Biochemist: The target is aminoglycoside N(6')-acetyltransferase type 1.

Its sequence is: MLRGRAVTLRPATDADVPVLAAIRSTPEVRRWWRGSDDLAGAVRADLADDVLTVYAIEHDGRVVGAIQWYAEGDPDYRHASFDLFLDPEVRGGGLGGDAIRTLARHLIDDHGHHRFTIDPAAANTAAIRAYAKVGFRPVGVLRRYERGEDGRWHDGLLMDLLADDLPD

The starting minibinder is: MLSPYSRASFESIARLIGNKGSYKRLRRIIRTQHPILSRRLGPEVDEIFADLKREADRLLDDPDSTPEEARAAVAKQVRRLEEVARR

Modelled complex:
């Protein structure tokens, strides 16, 4: 269990699947977190993935989203990558940044990671601004990076954060 | 011979394709592995990665594709990489 300023991060379990699938089904989350018609199955698949670690984000005793990470295992290329989503009802209160800072601090202190990446859609200016506030810096545009539900390829923005850049 | 880390990465790619998983996670793995293997094995791997991306896109877009097809498509590209590594 990892405690931030306003969030608690705990390992997600099968009991969390209904609430996480419900959050992912909202238009605001589905816009950026594409999935099949079986979102509960998609959440279960993430929980079962051996290389992915999924935390439930808790706020005021309620699950409000998930944050997940995986790392490049090659020791000569070590870095960890994040993804997260939040219930739209709690957006704008800094909970996403609190979750990212909390997880990053844990990965620095307990796993020895020094570099983190995230790659939001380039059009997702709200997410980009939130990650910049945490300390992530733009690295570059990933041209035609991800296919949308419309079949069209959309740009991503690669951003990174060094352990030394993480504000207290 | 591919490193254990590269082999594990291709196993993850096969699972992502077979389970109709996130393009984002697939592309992150490729973005890491392509330059590593290009540096170690040379530019011949660029065509192998281009073929891998093309096959992944086709299988992810095909609702009838199976996990076995995904494993086979990835295994084919891994064999090509192993051949380059043996020279």
């Amino acid at each position: 269990m990892l405690r931030g300023r306003a969030v608690t991060l705990r390992p997600a379990t099968d009991a969390d699947v209904p609430v996480l699938a419900a959050i992912r089904s909202t238009p605001e989350v589905r816009r950026w977190w594409r999935g099949s018609d079986d979102l509960a199955g998609a959440v279960r698949a993430d929980l079962a993935d051996d290389v992915l670690t999924v935390y439930a984000i808790e706020h005021d005793g309620r699950v409000v989203g998930a944050i997940q990470w995986y790392a490049e295992g090659d020791p000569d290329y070590r870095h960890a990558s994040f993804d997260l989503f939040l219930d739209p009802e709690v957006r704008g209160g800094g909970l996403g940044g609190d979750a990212i800072r909390t997880l990053a601090r844990h990965l620095i202190d307990d796993h020895g990671h020094h570099r983190f990446t995230i790659d939001p859609a380039a059009a997702n200016t709200a997410a980009i601004r939130a990650y910049a506030k945490v300390g992530f810096r733009p690295v570059g545009v990933l041209r035609r990076y991800e296919r949308g539900e419309d079949g069209r390829w959309h740009d991503g923005l690669l951003m990174d954060l060094l352990a030394d850049d993480l504000p207290d | 011979m591919l490193s254990p880390y590269s082999r594990a990465s291709f196993e993850s790619i096969a699972r992502l394709i077979g389970n109709k998983g996130s393009y984002k996670r697939l592309r992150r793995i490729i973005r890491t592995q392509h330059p590593i293997l290009s540096r170690r094995l040379g530019p011949e791997v660029d065509e192998i990665f281009a073929d891998l991306k093309r096959e992944a896109d086709r299988l992810l877009d095909d609702p009838d594709s199976t996990p076995e097809e995904a494993r086979a498509a990835v295994a084919k590209q891994v064999r090509r990489l192993e051949e380059v590594a043996r020279r």

Structural biologist: All the structures and outcomes we discuss are computed predictions, and none is an experimental measurement.

Biochemist: How does S12T, in the binder's first helix, fare?

Structural biologist: It scores about level with the start, which remains our working design. Threonine keeps serine's hydroxyl and adds a methyl group. Neither binder is placed reliably on the target, so there are no trustworthy contacts to compare.

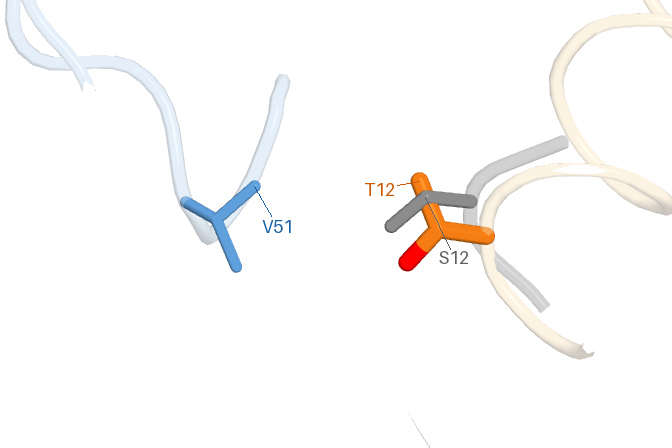
S12T near target Val51, with the old side chain in gray, the new one in orange and the target residue in blue. Throughout, dashed lines are the polar contacts of just the one model drawn; the discussion ignores those that don't recur across predictions.

Biochemist: What about K53R, in the third helix?

Structural biologist: The mutation is predicted to be tolerated, but it brings no gain and is not kept. The positive charge stays, now spread over a guanidinium group, and the binder's position on the target is still uncertain.

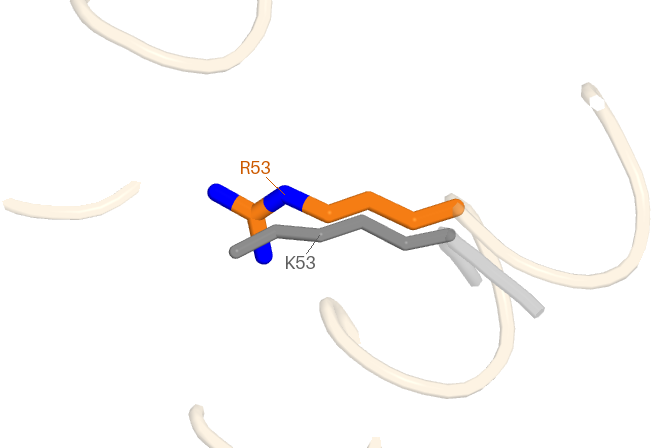
The K53R mutation, with no target residue near enough to be drawn.

Biochemist: And K24I, in the second helix?

Structural biologist: Computed binding goes down, so the binder keeps Lys24. A long, flexible, charged side chain gives way to a branched hydrophobic one. Losing the charge or the reach may matter, but without a dependable model of either complex, that is only an inference.

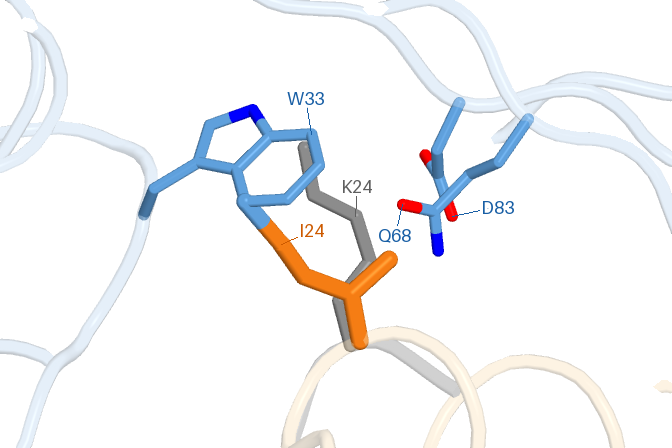
K24I with target Trp33, Gln68 and Asp83, the old binder superimposed on the new pose.

Biochemist: What happens next door, with Y23R?

Structural biologist: This variant scores below the working design, and Tyr23 stays. Arginine replaces an aromatic ring with another positive charge in an already basic helix. Either change could be responsible, and the docking is too uncertain to tell.

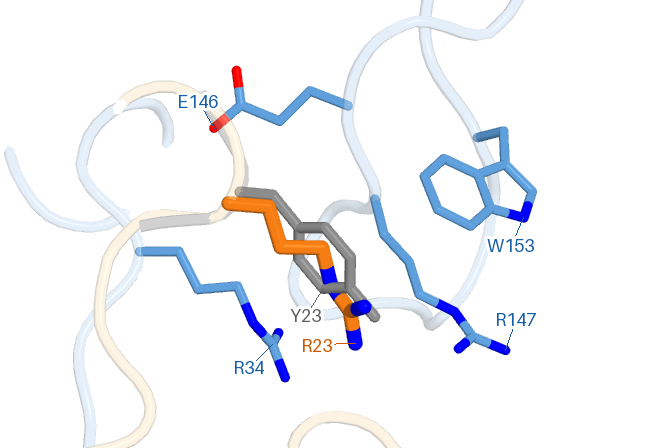
Y23R with target Arg34, Glu146, Arg147 and Trp153.

Biochemist: Further along that helix, what does R28K do?

Structural biologist: Computed binding is essentially unchanged, and the binder retains Arg28. Lysine preserves the charge with fewer hydrogen-bond donors. Since neither version settles into a clear binding mode, the tie says little about what a well-formed interface would prefer here.

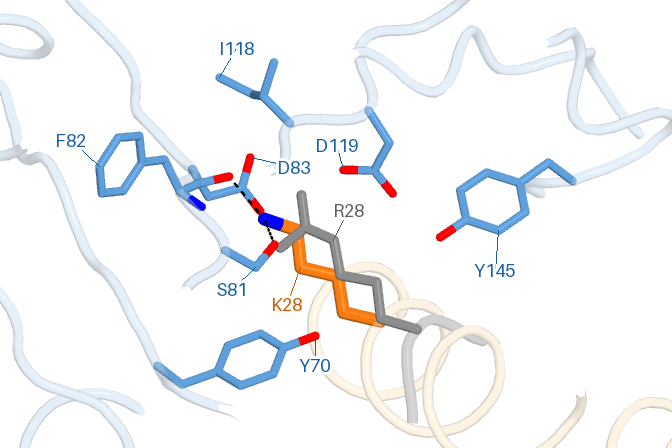
R28K among target Tyr70, Ser81, Phe82, Asp83, Ile118, Asp119 and Tyr145.

Biochemist: Back in the first helix, how does Y5N compare?

Structural biologist: It is predicted to be damaging and is set aside. Asparagine can still form hydrogen bonds, but it lacks tyrosine's broad ring. That surface may be useful, though I cannot assign it a target partner from this comparison.

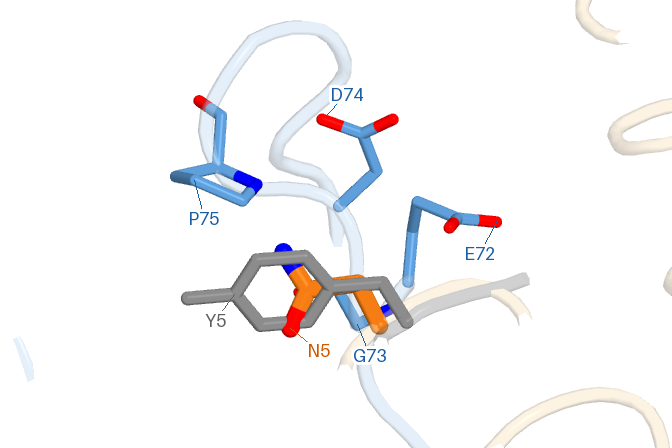
Y5N beside target Glu72, Gly73, Asp74 and Pro75.

Biochemist: What is the result for D57S, in the third helix?

Structural biologist: It scores about the same, leaving the working design as it is. Replacing a carboxylate with a small hydroxyl side chain makes the binder more positive overall, yet where it sits on the target remains unresolved.

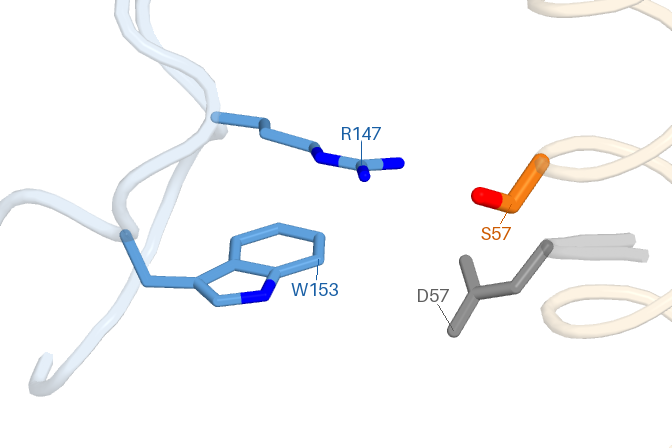
D57S with target Arg147 and Trp153.

Biochemist: And a different residue at binder position 5, Y5R?

Structural biologist: Computed binding goes down here too, so Tyr5 is retained. Both a short neutral amide and a long cation fall below tyrosine. That suggests the aromatic ring has value, although no reliable contacts back up the idea in these variants.

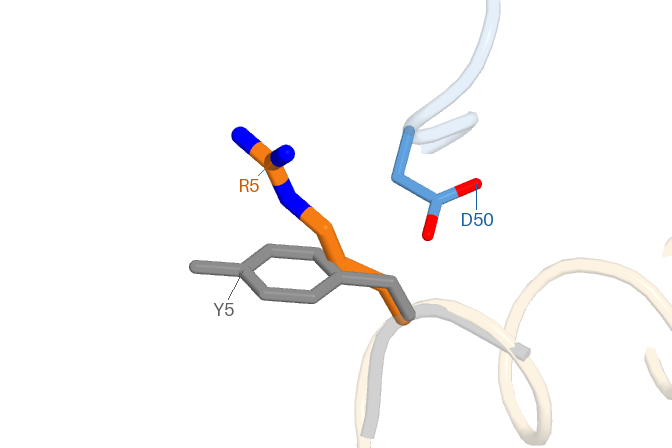
Y5R near target Asp50, with the old binder overlaid on the new pose.

Biochemist: How about I36V, later in the second helix?

Structural biologist: It scores below the working design, which keeps Ile36. Valine is also branched and hydrophobic, but one carbon smaller. The loss of nonpolar surface is a plausible cause, though the modelled complexes are too doubtful to show it.

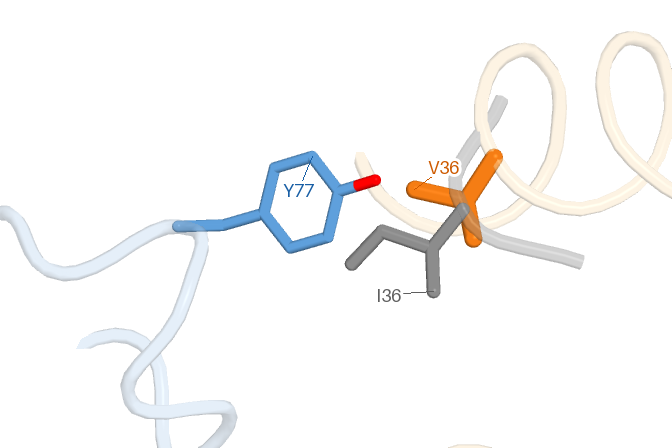
I36V beside target Tyr77.

Biochemist: Returning to binder position 24, what does K24H give?

Structural biologist: The mutation is predicted to be damaging, and Lys24 stays. The binder again has no well-defined placement. Histidine and isoleucine differ greatly in polarity, but both lack lysine's reach and dependable positive charge, so I suspect those features count.

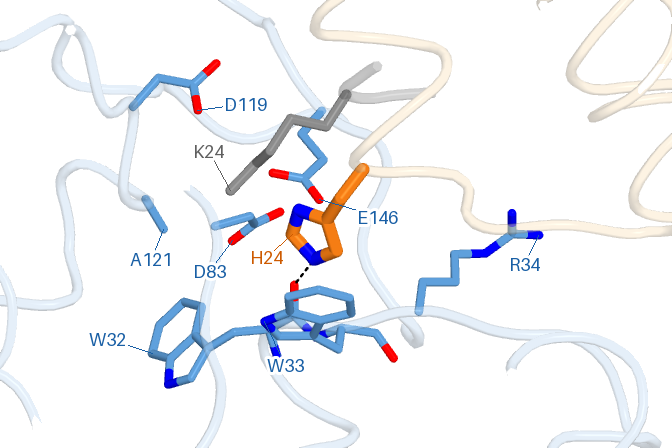
K24H among target Trp32, Trp33, Arg34, Asp83, Asp119, Ala121 and Glu146.

Biochemist: What does P35F do, in the second helix?

Structural biologist: Computed binding goes up sharply, and this variant becomes the working design. The binder now takes a credible position on the target, with its Phe35 resting against target Tyr77.

Two effects may contribute. Phenylalanine offers a flat hydrophobic face that suits a tyrosine ring. Removing proline also restores a backbone NH and frees the local geometry, which may help the helix fit the target. This mutation does both at once, so I cannot separate them.

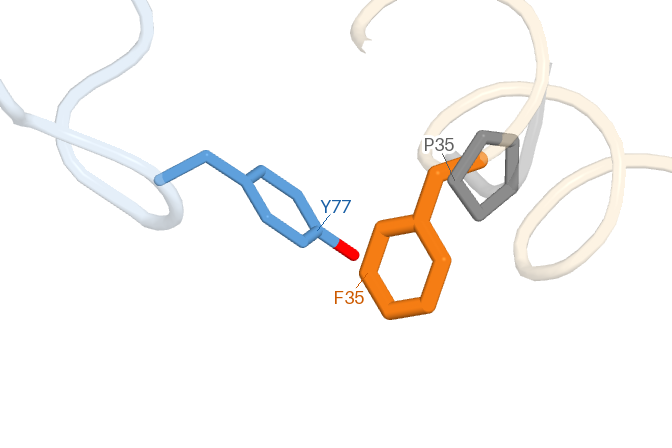
P35F next to target Tyr77.

Biochemist: With Phe35 in the binder, how does Y23R fare?

Structural biologist: It scores far below the working design and is dropped. Binder Tyr23 lies against target Glu146 and Trp153, whereas with arginine the whole complex loses its defined arrangement. One might expect arginine to pair with the glutamate or stack on the tryptophan, but it is unfavorable in both backgrounds. I infer that tyrosine's neutral aromatic shape suits this spot better than a flexible cation does.

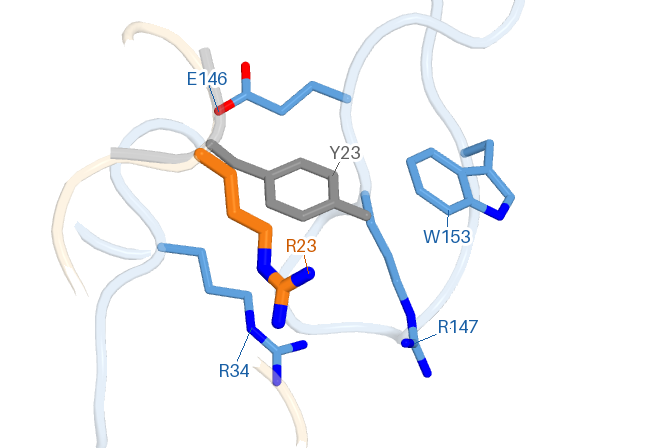
Y23R in the Phe35 binder, with target Arg34, Glu146, Arg147 and Trp153.

Biochemist: And R31L, in the middle of the second helix?

Structural biologist: That is predicted to be advantageous, and Leu31 joins Phe35 in the working design. Binder Arg31 contacts target Leu142 and hydrogen-bonds to target Tyr145. Leucine gives up that bond but keeps the Leu142 contact, while the backbone of binder Arg28 picks up a hydrogen bond to Tyr145. A compact hydrophobic side chain is probably a better neighbor for Leu142, sparing the cost of partly burying a charge, and Tyr145 still has a polar partner.

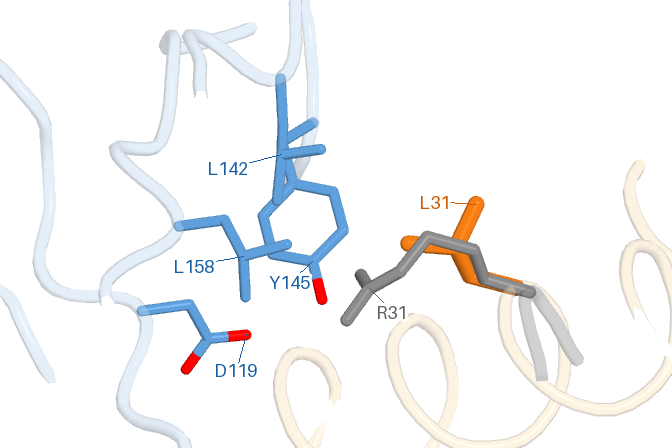
R31L with target Asp119, Leu142, Tyr145 and Leu158.

Biochemist: What about the adjacent mutation, T32N?

Structural biologist: It is predicted to be tolerated, with no real gain, so Thr32 stays. Threonine leans against target Glu72, and asparagine hydrogen-bonds to it instead. Binder Arg28 also gains a hydrogen bond to target Tyr70. The new bonds may only repay the lost packing and the cost of taking polar groups out of water, so extra hydrogen bonds need not improve a design.

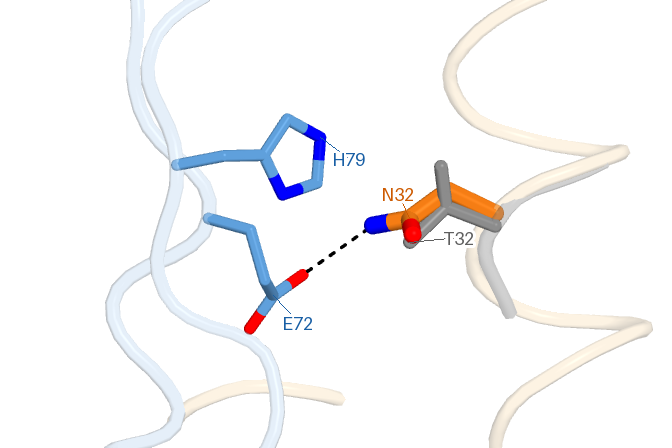
T32N with target Glu72 and His79.

Biochemist: In the same helix, how does I29W compare?

Structural biologist: It scores far above the working design and is carried forward. The local contacts do not explain this: binder Ile29 sits against target Tyr70, while the larger tryptophan only grazes it.

The interface does change elsewhere. Binder Arg15 gains a salt bridge with target Asp50, the backbone of binder Ser22 hydrogen-bonds to target Asp46, and binder Tyr23 hydrogen-bonds to the backbone of target Arg34. Meanwhile Tyr23 leaves target Trp153, and binder Lys24 loses its packing against target Asp119 and its hydrogen bond to that residue's backbone. My inference is that the bulky ring shifts how the binder is seated, with the benefit arising at a distance.

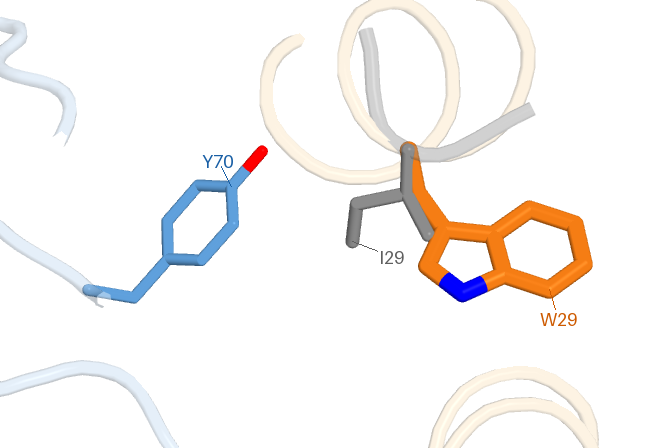
I29W beside target Tyr70.

Biochemist: Which design comes out best overall?

Structural biologist: The one carrying P35F, R31L and I29W. It scores far above the start, and its interface is predicted with confidence.

Its sequence is: MLSPYSRASFESIARLIGNKGSYKRLRRWILTQHFILSRRLGPEVDEIFADLKREADRLLDDPDSTPEEARAAVAKQVRRLEEVARR

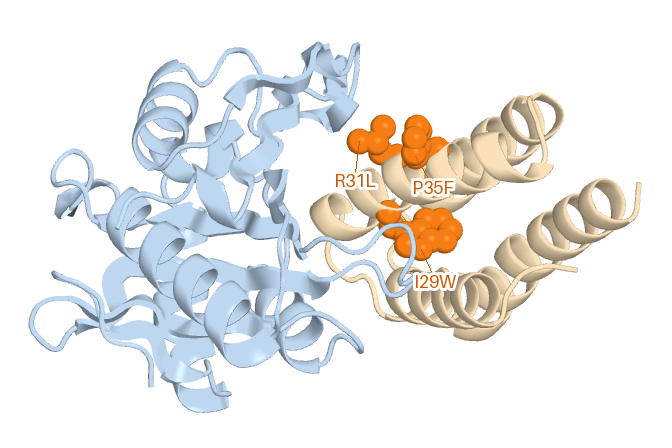
The whole final complex, with the target in pale blue, the binder in pale orange and the side chains that differ from the start as orange spheres.

Biochemist: So what does this target want from a binder?

Structural biologist: The predictions favor an interface carried mainly by the second helix, combining hydrophobic packing with positive charges aimed at the target's acidic residues. For packing, they favor an aromatic ring at binder position 35 against target Tyr77, with binder Ile36 alongside, and leucine at 31 against target Leu142 and Tyr145. Tryptophan is favored at 29, apparently for an indirect effect. Tyrosine is preferred at 23, by target Arg34, and at 5, where it lies along target Gly73, Asp74 and Pro75.

Among the charges, binder Lys24 pairs with target Glu146 and rests against target Trp33 and Asp83, which fits the poorer showing of its replacements. Binder Arg25 pairs with target Asp49, Arg28 with target Asp83 and Asp119, Arg40 with target Asp74 and Asp76, and Arg15 with target Asp50. With the signs reversed, binder Asp61 meets target Arg34 and Arg147. Most of these pairs rest on the final model alone, with no mutation to test them.

The predictions disfavor proline at binder position 35, arginine at 23, asparagine or arginine at 5, isoleucine or histidine at 24, and valine at 36. They favor keeping long, charged side chains where the target offers a matching charge, and using hydrophobic ones where the helix meets target Tyr77 and Leu142.